The target is a replication-relaxation family protein from Bacillaceae: MRMVTMNQRQMQILDSLSNLEILTRSQIQTLHNTKSTRNTNFIMQSLKPYTRSIRLKENAYYLNKKGAELTGAKRQFRVNEQLTHKLMRNDAYIYFEPHKWLVEQEVKVMNISVKPDAYFVIGNSRHFLEVDNTQKWNVNVKKMKYYRKLKETNAFQQKYGSFPSIVWVIKHESRKDKLMKVADELELNINVYVHDEII

The starting nanobody, numbered sequentially along its chain: QLQLVETGGGLVKPGGSLRLSCVVSGFTISSYPMAWVRQAPGKELEWVSSITPRGKRKYYEDSVKGRFTISTDNAKNTLYLQMSSLKPEDTAVYYCARIHVFSDYPDYWGQGTQVTVSS

Predicted starting complex, target first:
């Protein structure tokens, strides 16, 4: 372990953990091109002074207090029931390769407030992300109604010329048609992905 | 320290071509999303084009799509913008920028290079 200097890839991995909160070994390997399971594990061992792990099907890593201080992390991940939800969100980040990705940032216009799992930009296209791991159906409908209310403010249309599409990542294909129907009724542009299709 | 140096600007007639270069030191260009942005006189900064790490995906502003091509030469740690079919409205200072994906603004950019498209 070098006490003062880390290489660029080590710092990029810590920055990813700071902003994405938790990543599996596979996600780190893909994001940072660490080539192999063995090399990824070797690199993560070198980052042990700044990280903690939890064993799932493979190790998943997050910053410890020292790592959070070093990176200036706005969010410090704690193991809780949102773990799978956040890993699915991060699979979407890896899949879309956006040039802007703002995690769980509240969007508030007047008295309307929504908190997407992420807001992201690909080229000139703007998107809200919603991850549906185990949500009850009425929660999904309520979220779409809030997006409709946000669209009705015209704030995004005035600033950017259009309202963002809403990207849904769902666990099972059985909800796809239902989401599409509600979105059509609410005049919202959505794209629905089954999680297994994007990993 | 980190340094991004743009070159290749100049005066060109409408319909002409230019190739902008951005030589980068202090970080590996293939490890970060990179972008070209421009600022016309009296106007706000405008995103022009971006490229993901390792060049897997390339994105373009609608007004330049089909005319501009973004690319990298990783061996030279250099970002390029090939501009063709230039129009007077392309007149601007062009900046090379490193994108910080998790924030609203690039974290580093150069001093820029002037492109002037005029008869």
């Amino acid at each position: 372990m070098r006490m003062v200097t880390m290489n660029q890839r080590q710092m990029q991995i810590l920055d990813s953990l700071s902003n994405l909160e938790i990543l599996t070994r596979s996600q780190i390997q893909t994001l940072h091109n660490t080539k192999s399971t063995r090399n990824t594990n070797f690199i993560m061992q070198s980052l042990k002074p700044y990280t903690r792990s939890i064993r799932l099907k493979e190790n998943a890593y997050y910053l410890n207090k020292k790592g959070a201080e070093l990176t200036g992390a706005k969010r410090q991940f704690r193991v809780n029931e949102q773990l799978t939800h956040k890993l699915m969100r991060n699979d979407a980040y890896i899949y879309f390769e956006p040039h802007k990705w703002l995690v769980e940032q509240e969007v508030k216009v007047m008295n309307i407030s929504v908190k997407p799992d992420a807001y992201f930009v690909i080229g000139n296209s703007r998107h809200f992300l919603e991850v549906d791991n185990t949500q009850k159906w009425n929660v999904n409908v309520k979220k779409m109604k809030y997006y409709r209310k946000l669209k009705e403010t015209n704030a995004f249309q005035q600033k950017y010329g259009s309202f963002p599409s809403i990207v849904w990542v769902i666990k099972h294909e059985s909800r796809k048609d239902k989401l599409m129907k509600v979105a059509d009724e609410l005049e919202l542009n959505i794209n629905v992905y089954v999680h297994d299709e994007i990993i | 320290q980190l340094q991004l140096v743009e070159t290749g600007g100049g005066l060109v007639k409408p319909g002409g071509s230019l190739r902008l270069s951005c030589v980068v030191s202090g970080f590996t260009i293939s490890s970060y999303p990179m972008a070209w942005v421009r600022q016309a006189p009296g106007k706000e900064l405008e995103w022009v084009s971006s490229i993901t790490p390792r060049g897997k995906r390339k994105y373009y502003e609608d007004s330049v799509k089909g005319r501009f091509t973004i690319s990298t030469d990783n061996a030279k740690n250099t970002l390029y913008l090939q501009m063709s079919s230039l129009k007077p409205e392309d007149t601007a200072v062009y900046y090379c920028a490193r994108i910080h994906v998790f924030s609203d603004y690039p974290d580093y950019w150069g001093q820029g290079t002037q492109v002037t498209v005029s008869s």

All structures and binding effects described here are model predictions, not experimental findings.

## Trial 1: Arg54Asn+Arg57Val

The short version for Arg54Asn+Arg57Val: far worse predicted binding than the starting design, which remained the template, the best design so far. In CDR2, Arg57 had hydrogen-bonded to the backbone of target Tyr95 and Phe96 and formed a salt bridge with target Glu97, while Arg54 only grazed target Thr30 and Leu31. Valine offers neither charge nor side-chain hydrogen bonds, a plausible reason the variant could not be placed confidently.

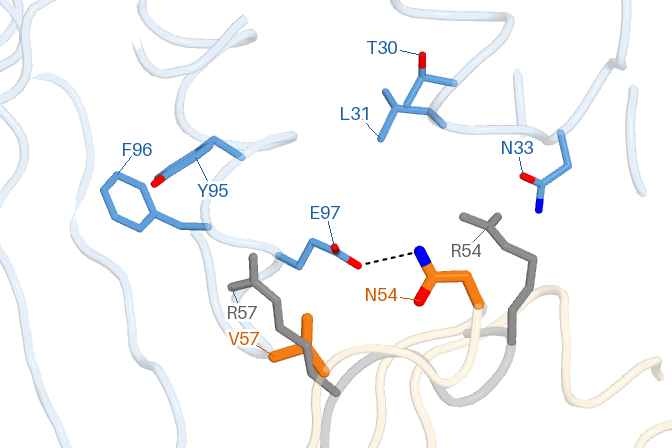
Arg57Val and Arg54Asn near target Thr30, Leu31, Tyr95, Phe96 and Glu97, with old side chains gray, new ones orange and target residues blue. These views use one predicted model apiece and draw its polar contacts as dashes; the text follows the consensus of the predictions, so the two can differ.

## Trial 2: Ser31Asp+Tyr32Phe+Val101Thr

The Ser31Asp+Tyr32Phe+Val101Thr variant was predicted to bind less strongly than the template and was dropped. In CDR1, Ser31 and Tyr32 had contacted target Gln12. In CDR3, Val101 had nestled among target Tyr93, His99, Lys100 and Trp101, pairing backbones with the last. Threonine puts a hydroxyl in place of a methyl, perhaps unwelcome in this largely aromatic setting, but no reliable pose emerged to check.

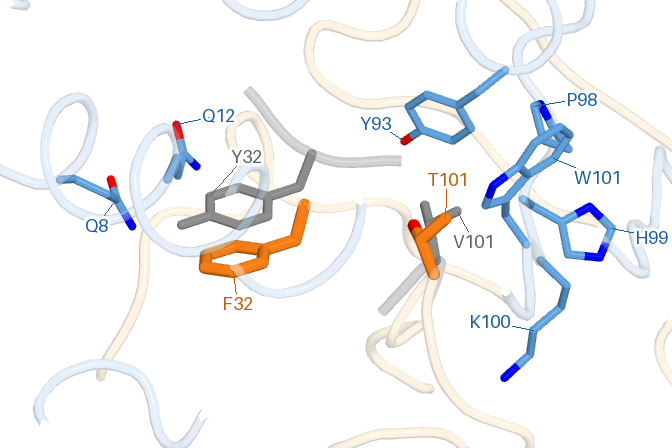
Val101Thr and Tyr32Phe with target Gln12, Tyr93, His99, Lys100 and Trp101.

## Trial 3: Tyr59Asn+His100Lys

With Tyr59Asn+His100Lys introduced, binding was expected to weaken, so the template stood. Tyr59 in CDR2 had rested against target Ile122 and Gly123, whereas His100 in CDR3 merely brushed target Asp15. The variant's placement was uncertain, but a small polar asparagine probably could not cover that loop as a ring did.

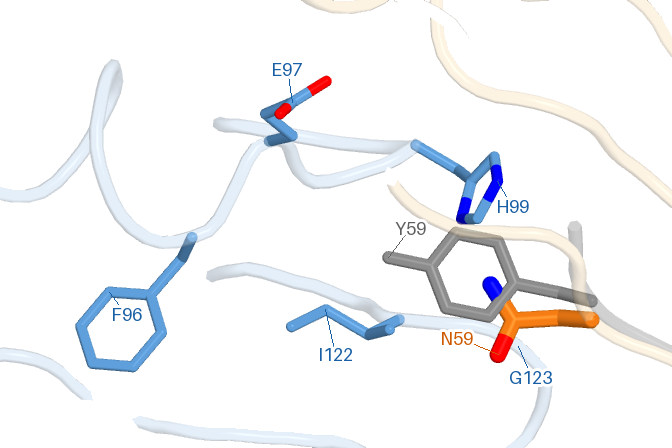
Tyr59Asn with target Phe96, Glu97, His99, Ile122 and Gly123.

## Trial 4: Ser31Asp+Pro33His

In short, Ser31Asp+Pro33His was predicted to improve binding, and this CDR1 variant became the template. Asp31 kept the backbone hydrogen bond to target Gln12. Where Pro33 had made no lasting contact, His33 lay against target His99 and hydrogen-bonded to the backbone of target Pro98. A ring that both packs and donates a hydrogen bond may explain the gain, though neither swap was tested alone. Elsewhere, binder Arg54 met target Asn33, binder His100 hydrogen-bonded to target Asp15, and binder Arg57 lost its salt bridge.

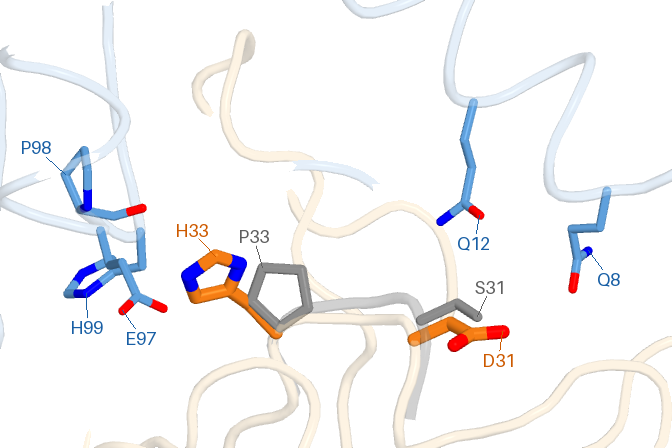
Ser31Asp and Pro33His with target Gln12, Pro98 and His99.

## Trial 5: His33Pro+Phe102His

Assessed against the template, His33Pro+Phe102His was predicted to bind far less strongly and was discarded. It removed the newly gained histidine and altered CDR3's Phe102, which had sat among target Asn19, Leu20, Tyr93 and Trp101. That mostly hydrophobic patch may suit phenylalanine better than polar histidine. No dependable pose was found, and either swap could have been responsible.

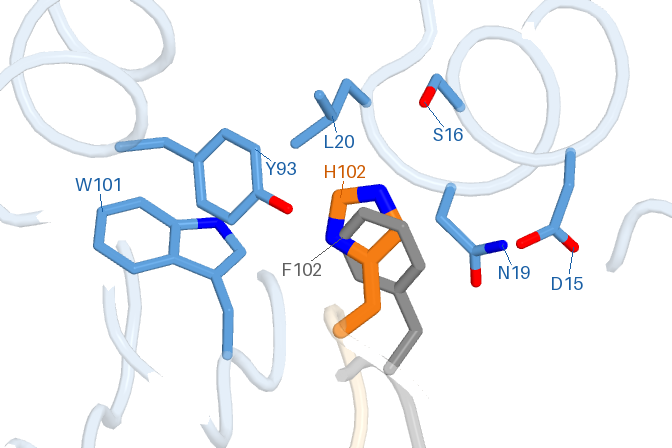
Phe102His, laid onto the template's pose, with target Asn19, Leu20, Tyr93 and Trp101.

## Trial 6: Lys56Asn+Val101Ser

Introducing Lys56Asn+Val101Ser was predicted to weaken binding greatly, and neither swap was kept. Lys56 in CDR2 had hardly reached target Glu97, so suspicion fell on binder Val101. Serine is smaller and more polar, and would probably give up packing against target Tyr93 and Trp101, although the variant's position was unresolved.

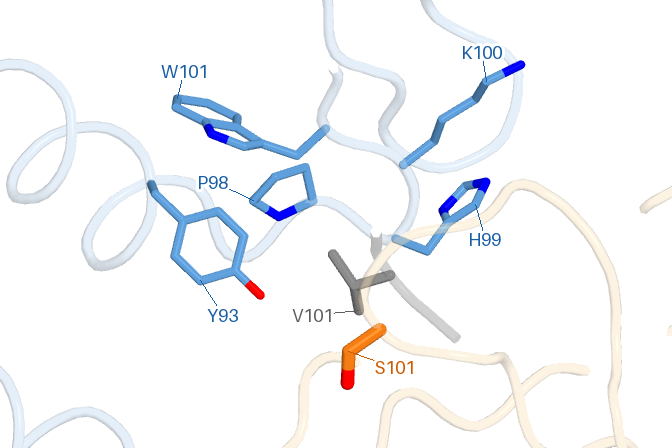
Val101Ser with target Tyr93, His99, Lys100 and Trp101.

## Trial 7: Arg54Thr+Phe102His

The short version for Arg54Thr+Phe102His: far worse computed binding, and no change of template. Thr54 traded arginine's contact with target Asn33 for packing and a hydrogen bond at target Glu97. His102 left the hydrophobic patch and paired backbones with target His99. In the shifted pose, binder His33 and Thr52 also bonded to target Glu97, but CDR1 lost contacts with target Gln12 and Pro98. The new polar contacts apparently did not repay those losses.

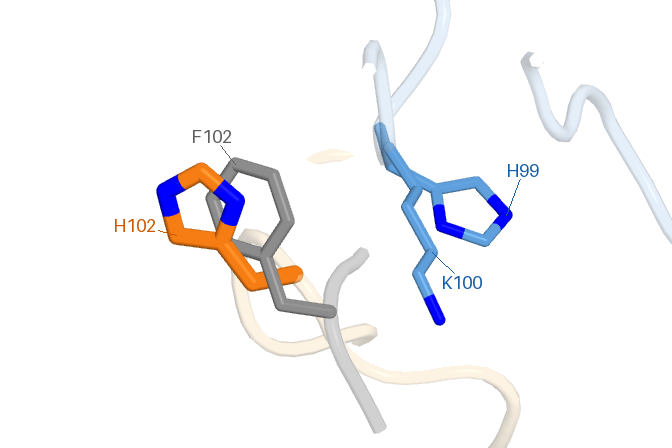
Phe102His with target His99 and Lys100, the template laid onto the variant's pose.

## Trial 8: His33Ala+Val101Thr

The His33Ala+Val101Thr variant was modelled as binding far less strongly than the template and was set aside. It had no trustworthy pose. Alanine lacks the ring that had reached target Pro98 and His99, and threonine again made binder position 101 more polar, so both swaps may have loosened the hold on one stretch of the target.

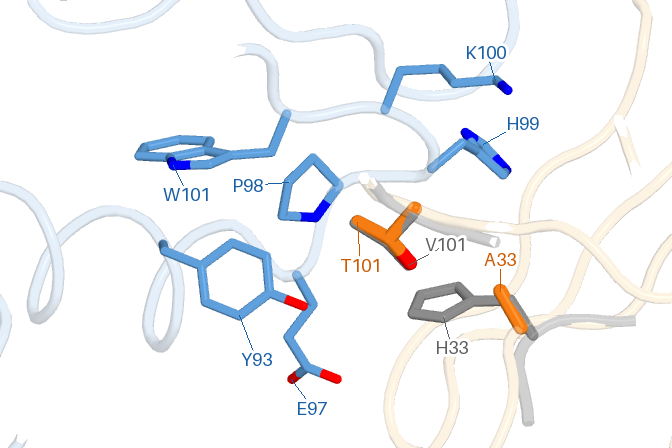
Val101Thr and His33Ala with target Tyr93, Pro98, His99 and Trp101.

## Trial 9: Ile29Leu+Pro53Gly+Gly55Leu

With Ile29Leu+Pro53Gly+Gly55Leu in place, binding was expected to improve, and all three swaps entered the template. None of the old residues had touched the target consistently, nor did Leu29 in CDR1. In CDR2, however, Gly53 now skimmed target Glu97, while Leu55 packed against it and hydrogen-bonded to it through its own backbone. Proline restricts a backbone and glycine frees it, so the loop may have settled differently.

Binder Asp31 now bonded to target Gln12 through its side chain instead of its backbone, joined by binder Tyr32, and binder His33 gained packing against target Glu97. The contacts with target Asn33 and Asp15 lapsed.

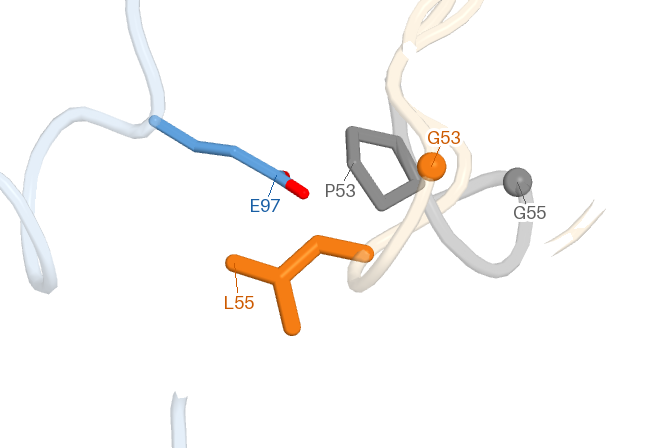
Gly55Leu and Pro53Gly with target Glu97, the previous binder laid onto the variant's pose.

## Trial 10: Ile99Val+His100Asn

In brief, Ile99Val+His100Asn gave better predicted binding, and both CDR3 swaps were carried forward. Val99, a carbon shorter than isoleucine, still leaned on target His99, and Asn100 touched that residue as lightly as its predecessor had. The contacts did not explain the gain.

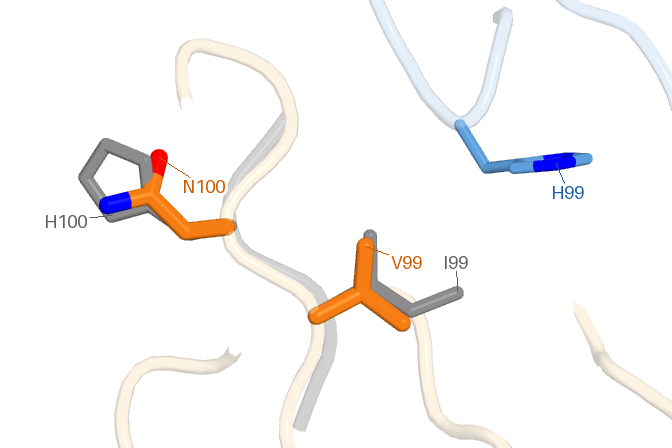
Ile99Val and His100Asn with target His99.

## Trial 11: Phe102His+Ser103Thr

For Phe102His+Ser103Thr, computed binding was far weaker than that of the template, which stayed. The variant could not be positioned reliably. Ser103 in CDR3 had only grazed target Lys100 and Leu102, so losing the binder's nonpolar Phe102 ring seemed the likelier cause, consistent with trials 5 and 7.

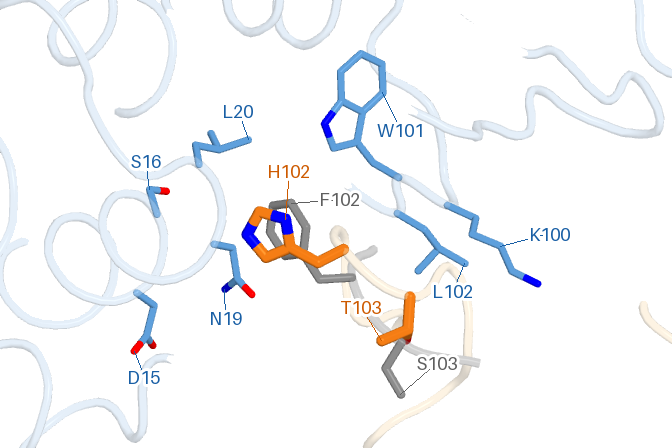
Phe102His and Ser103Thr, laid onto the template's pose, with target Asn19, Leu20, Lys100, Trp101 and Leu102.

## Trial 12: His33Met+Ser103Leu

Adding His33Met+Ser103Leu was expected to weaken binding sharply, and the pair was dropped. Methionine's side chain cannot donate the hydrogen bond that binder His33 gave target Pro98, and leucine might crowd target Lys100 and Leu102. Without a credible pose, both explanations remained conjecture.

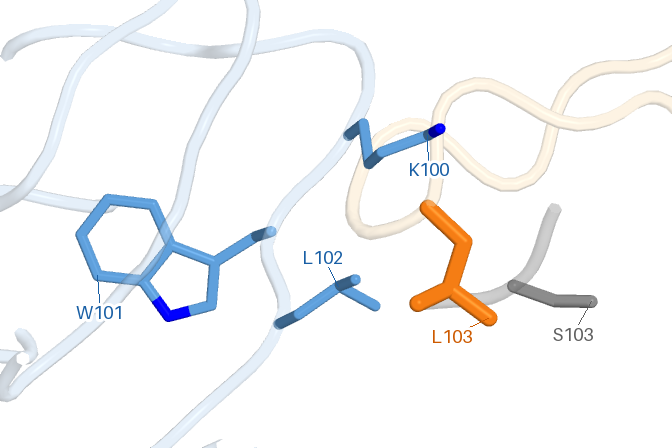
Ser103Leu, laid onto the template's pose, with target Lys100, Trp101 and Leu102.

## Trial 13: Tyr59Thr+Phe102Met

The short version for Tyr59Thr+Phe102Met: much worse modelled binding, leaving the template unchanged. The binder adopted a different pose. Thr59 lost tyrosine's contact with target Ile122 and Gly123, and Met102 moved to target Phe96, Phe120, His127 and Val167, its backbone bonding to target Tyr193. One or both of the removed rings may have helped fix the original orientation.

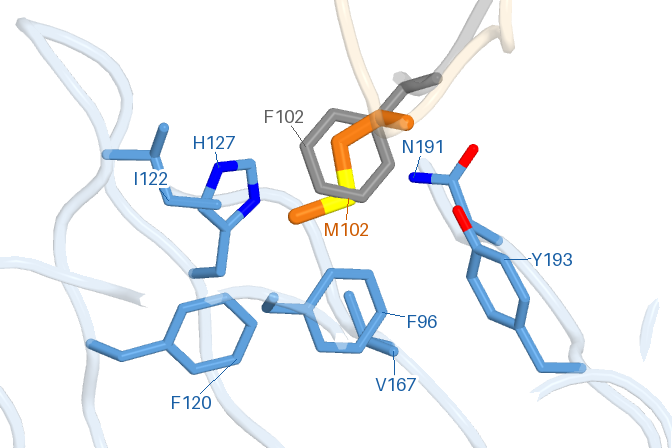
Phe102Met with target Phe96, Phe120, His127, Val167 and Tyr193, the template laid onto the variant's pose.

## Trial 14: Tyr32Leu+Arg54Leu+Val99Ser

The Tyr32Leu+Arg54Leu+Val99Ser variant was predicted to bind far less strongly than the template and was not kept. Leu32 could not reproduce tyrosine's hydrogen bond to target Gln12. Leu54 retained a backbone bond to target Glu97 but lost arginine's bond to the backbone of target Ile94, and Ser99 fell away from target His99. Binder Asp31 and His33 also lost hydrogen bonds. New contacts, including binder Phe27 against target Gln8, apparently did not compensate.

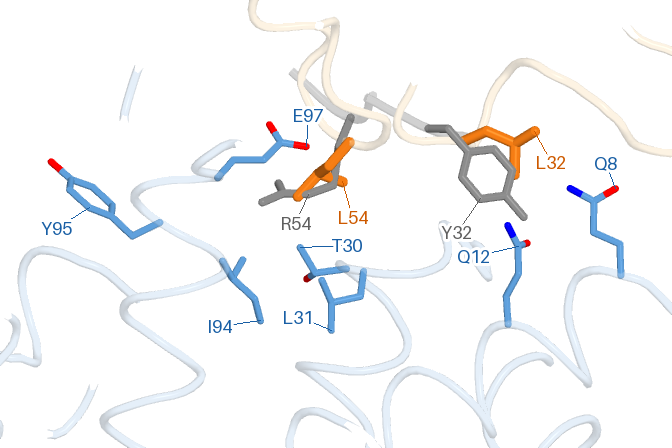
Arg54Leu and Tyr32Leu with target Gln8, Gln12, Thr30, Ile94 and Glu97.

## Trial 15: Tyr32Leu+Ser103Met

With Tyr32Leu+Ser103Met introduced, predicted binding weakened, and the template was retained. Leu32 again only brushed target Gln8 and Gln12, while Met103 scarcely met target Lys100. Binder Asp31 lost its bond to target Gln12, and binder His33 its hold on target Pro98 and His99. Similar losses in trial 14 suggested that Tyr32 helped position its CDR1 neighbors.

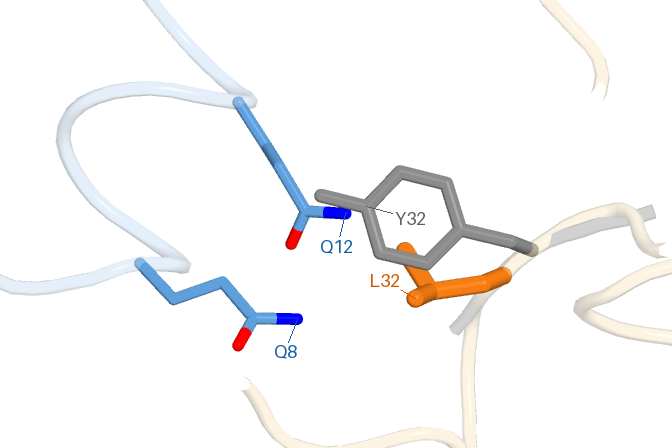
Tyr32Leu with target Gln8 and Gln12.

## Trial 16: Ser50Asn+Arg54Ile+Arg57Leu

In short, Ser50Asn+Arg54Ile+Arg57Leu was expected to bind far worse, and these CDR2 swaps were discarded. Asn50, like serine, was marginal to target His99. Ile54 packed against target Leu31 and Glu97, and Leu57 only skimmed the latter. The arginines' bonds to the backbone of target Ile94 and Tyr95 vanished, as did hydrogen bonds from binder Asp31 and His33. Exposed backbone carbonyls probably suit long hydrogen-bond donors better than hydrocarbon.

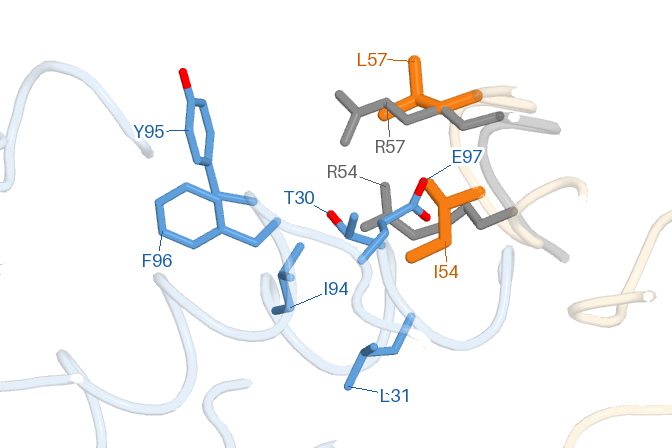
Arg54Ile and Arg57Leu with target Leu31, Ile94, Tyr95 and Glu97.

## The final design and what the target favors

The best design came from trial 10. It carried Ile29Leu+Ser31Asp+Pro33His+Pro53Gly+Gly55Leu+Ile99Val+His100Asn and was predicted to bind far better than the start, with a confidently modelled interface.

Its sequence: QLQLVETGGGLVKPGGSLRLSCVVSGFTLSDYHMAWVRQAPGKELEWVSSITGRLKRKYYEDSVKGRFTISTDNAKNTLYLQMSSLKPEDTAVYYCARVNVFSDYPDYWGQGTQVTVSS

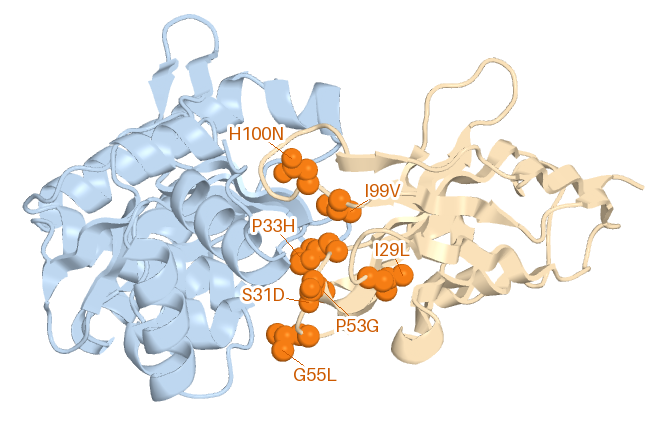
The whole final complex, with the target pale blue, the binder pale orange and side chains that differ from the start as orange spheres.

Because swaps always came in groups, each positional preference is an inference. In CDR3, the predictions favor nonpolar Val101 and aromatic Phe102 against target Tyr93 and Trp101, flanked by compact Val99 on target His99 and acidic Asp104 paired with target Lys100. In CDR1, they favor hydrogen-bonding side chains: Asp31 and Tyr32 for target Gln12, and His33 for target Pro98.

In CDR2, they favor Arg54 and Arg57 reaching the target backbone, with Thr52, Gly53 and Leu55 around target Glu97. Aromatic Tyr59 and framework Trp47 cover the target loop from Ile122 to Asn124. The predictions argue against polar replacements at binder positions 99, 101 and 102, against removing the rings at 32, 33 and 59 or the arginines at 54 and 57, and, more tentatively, against added bulk at 103.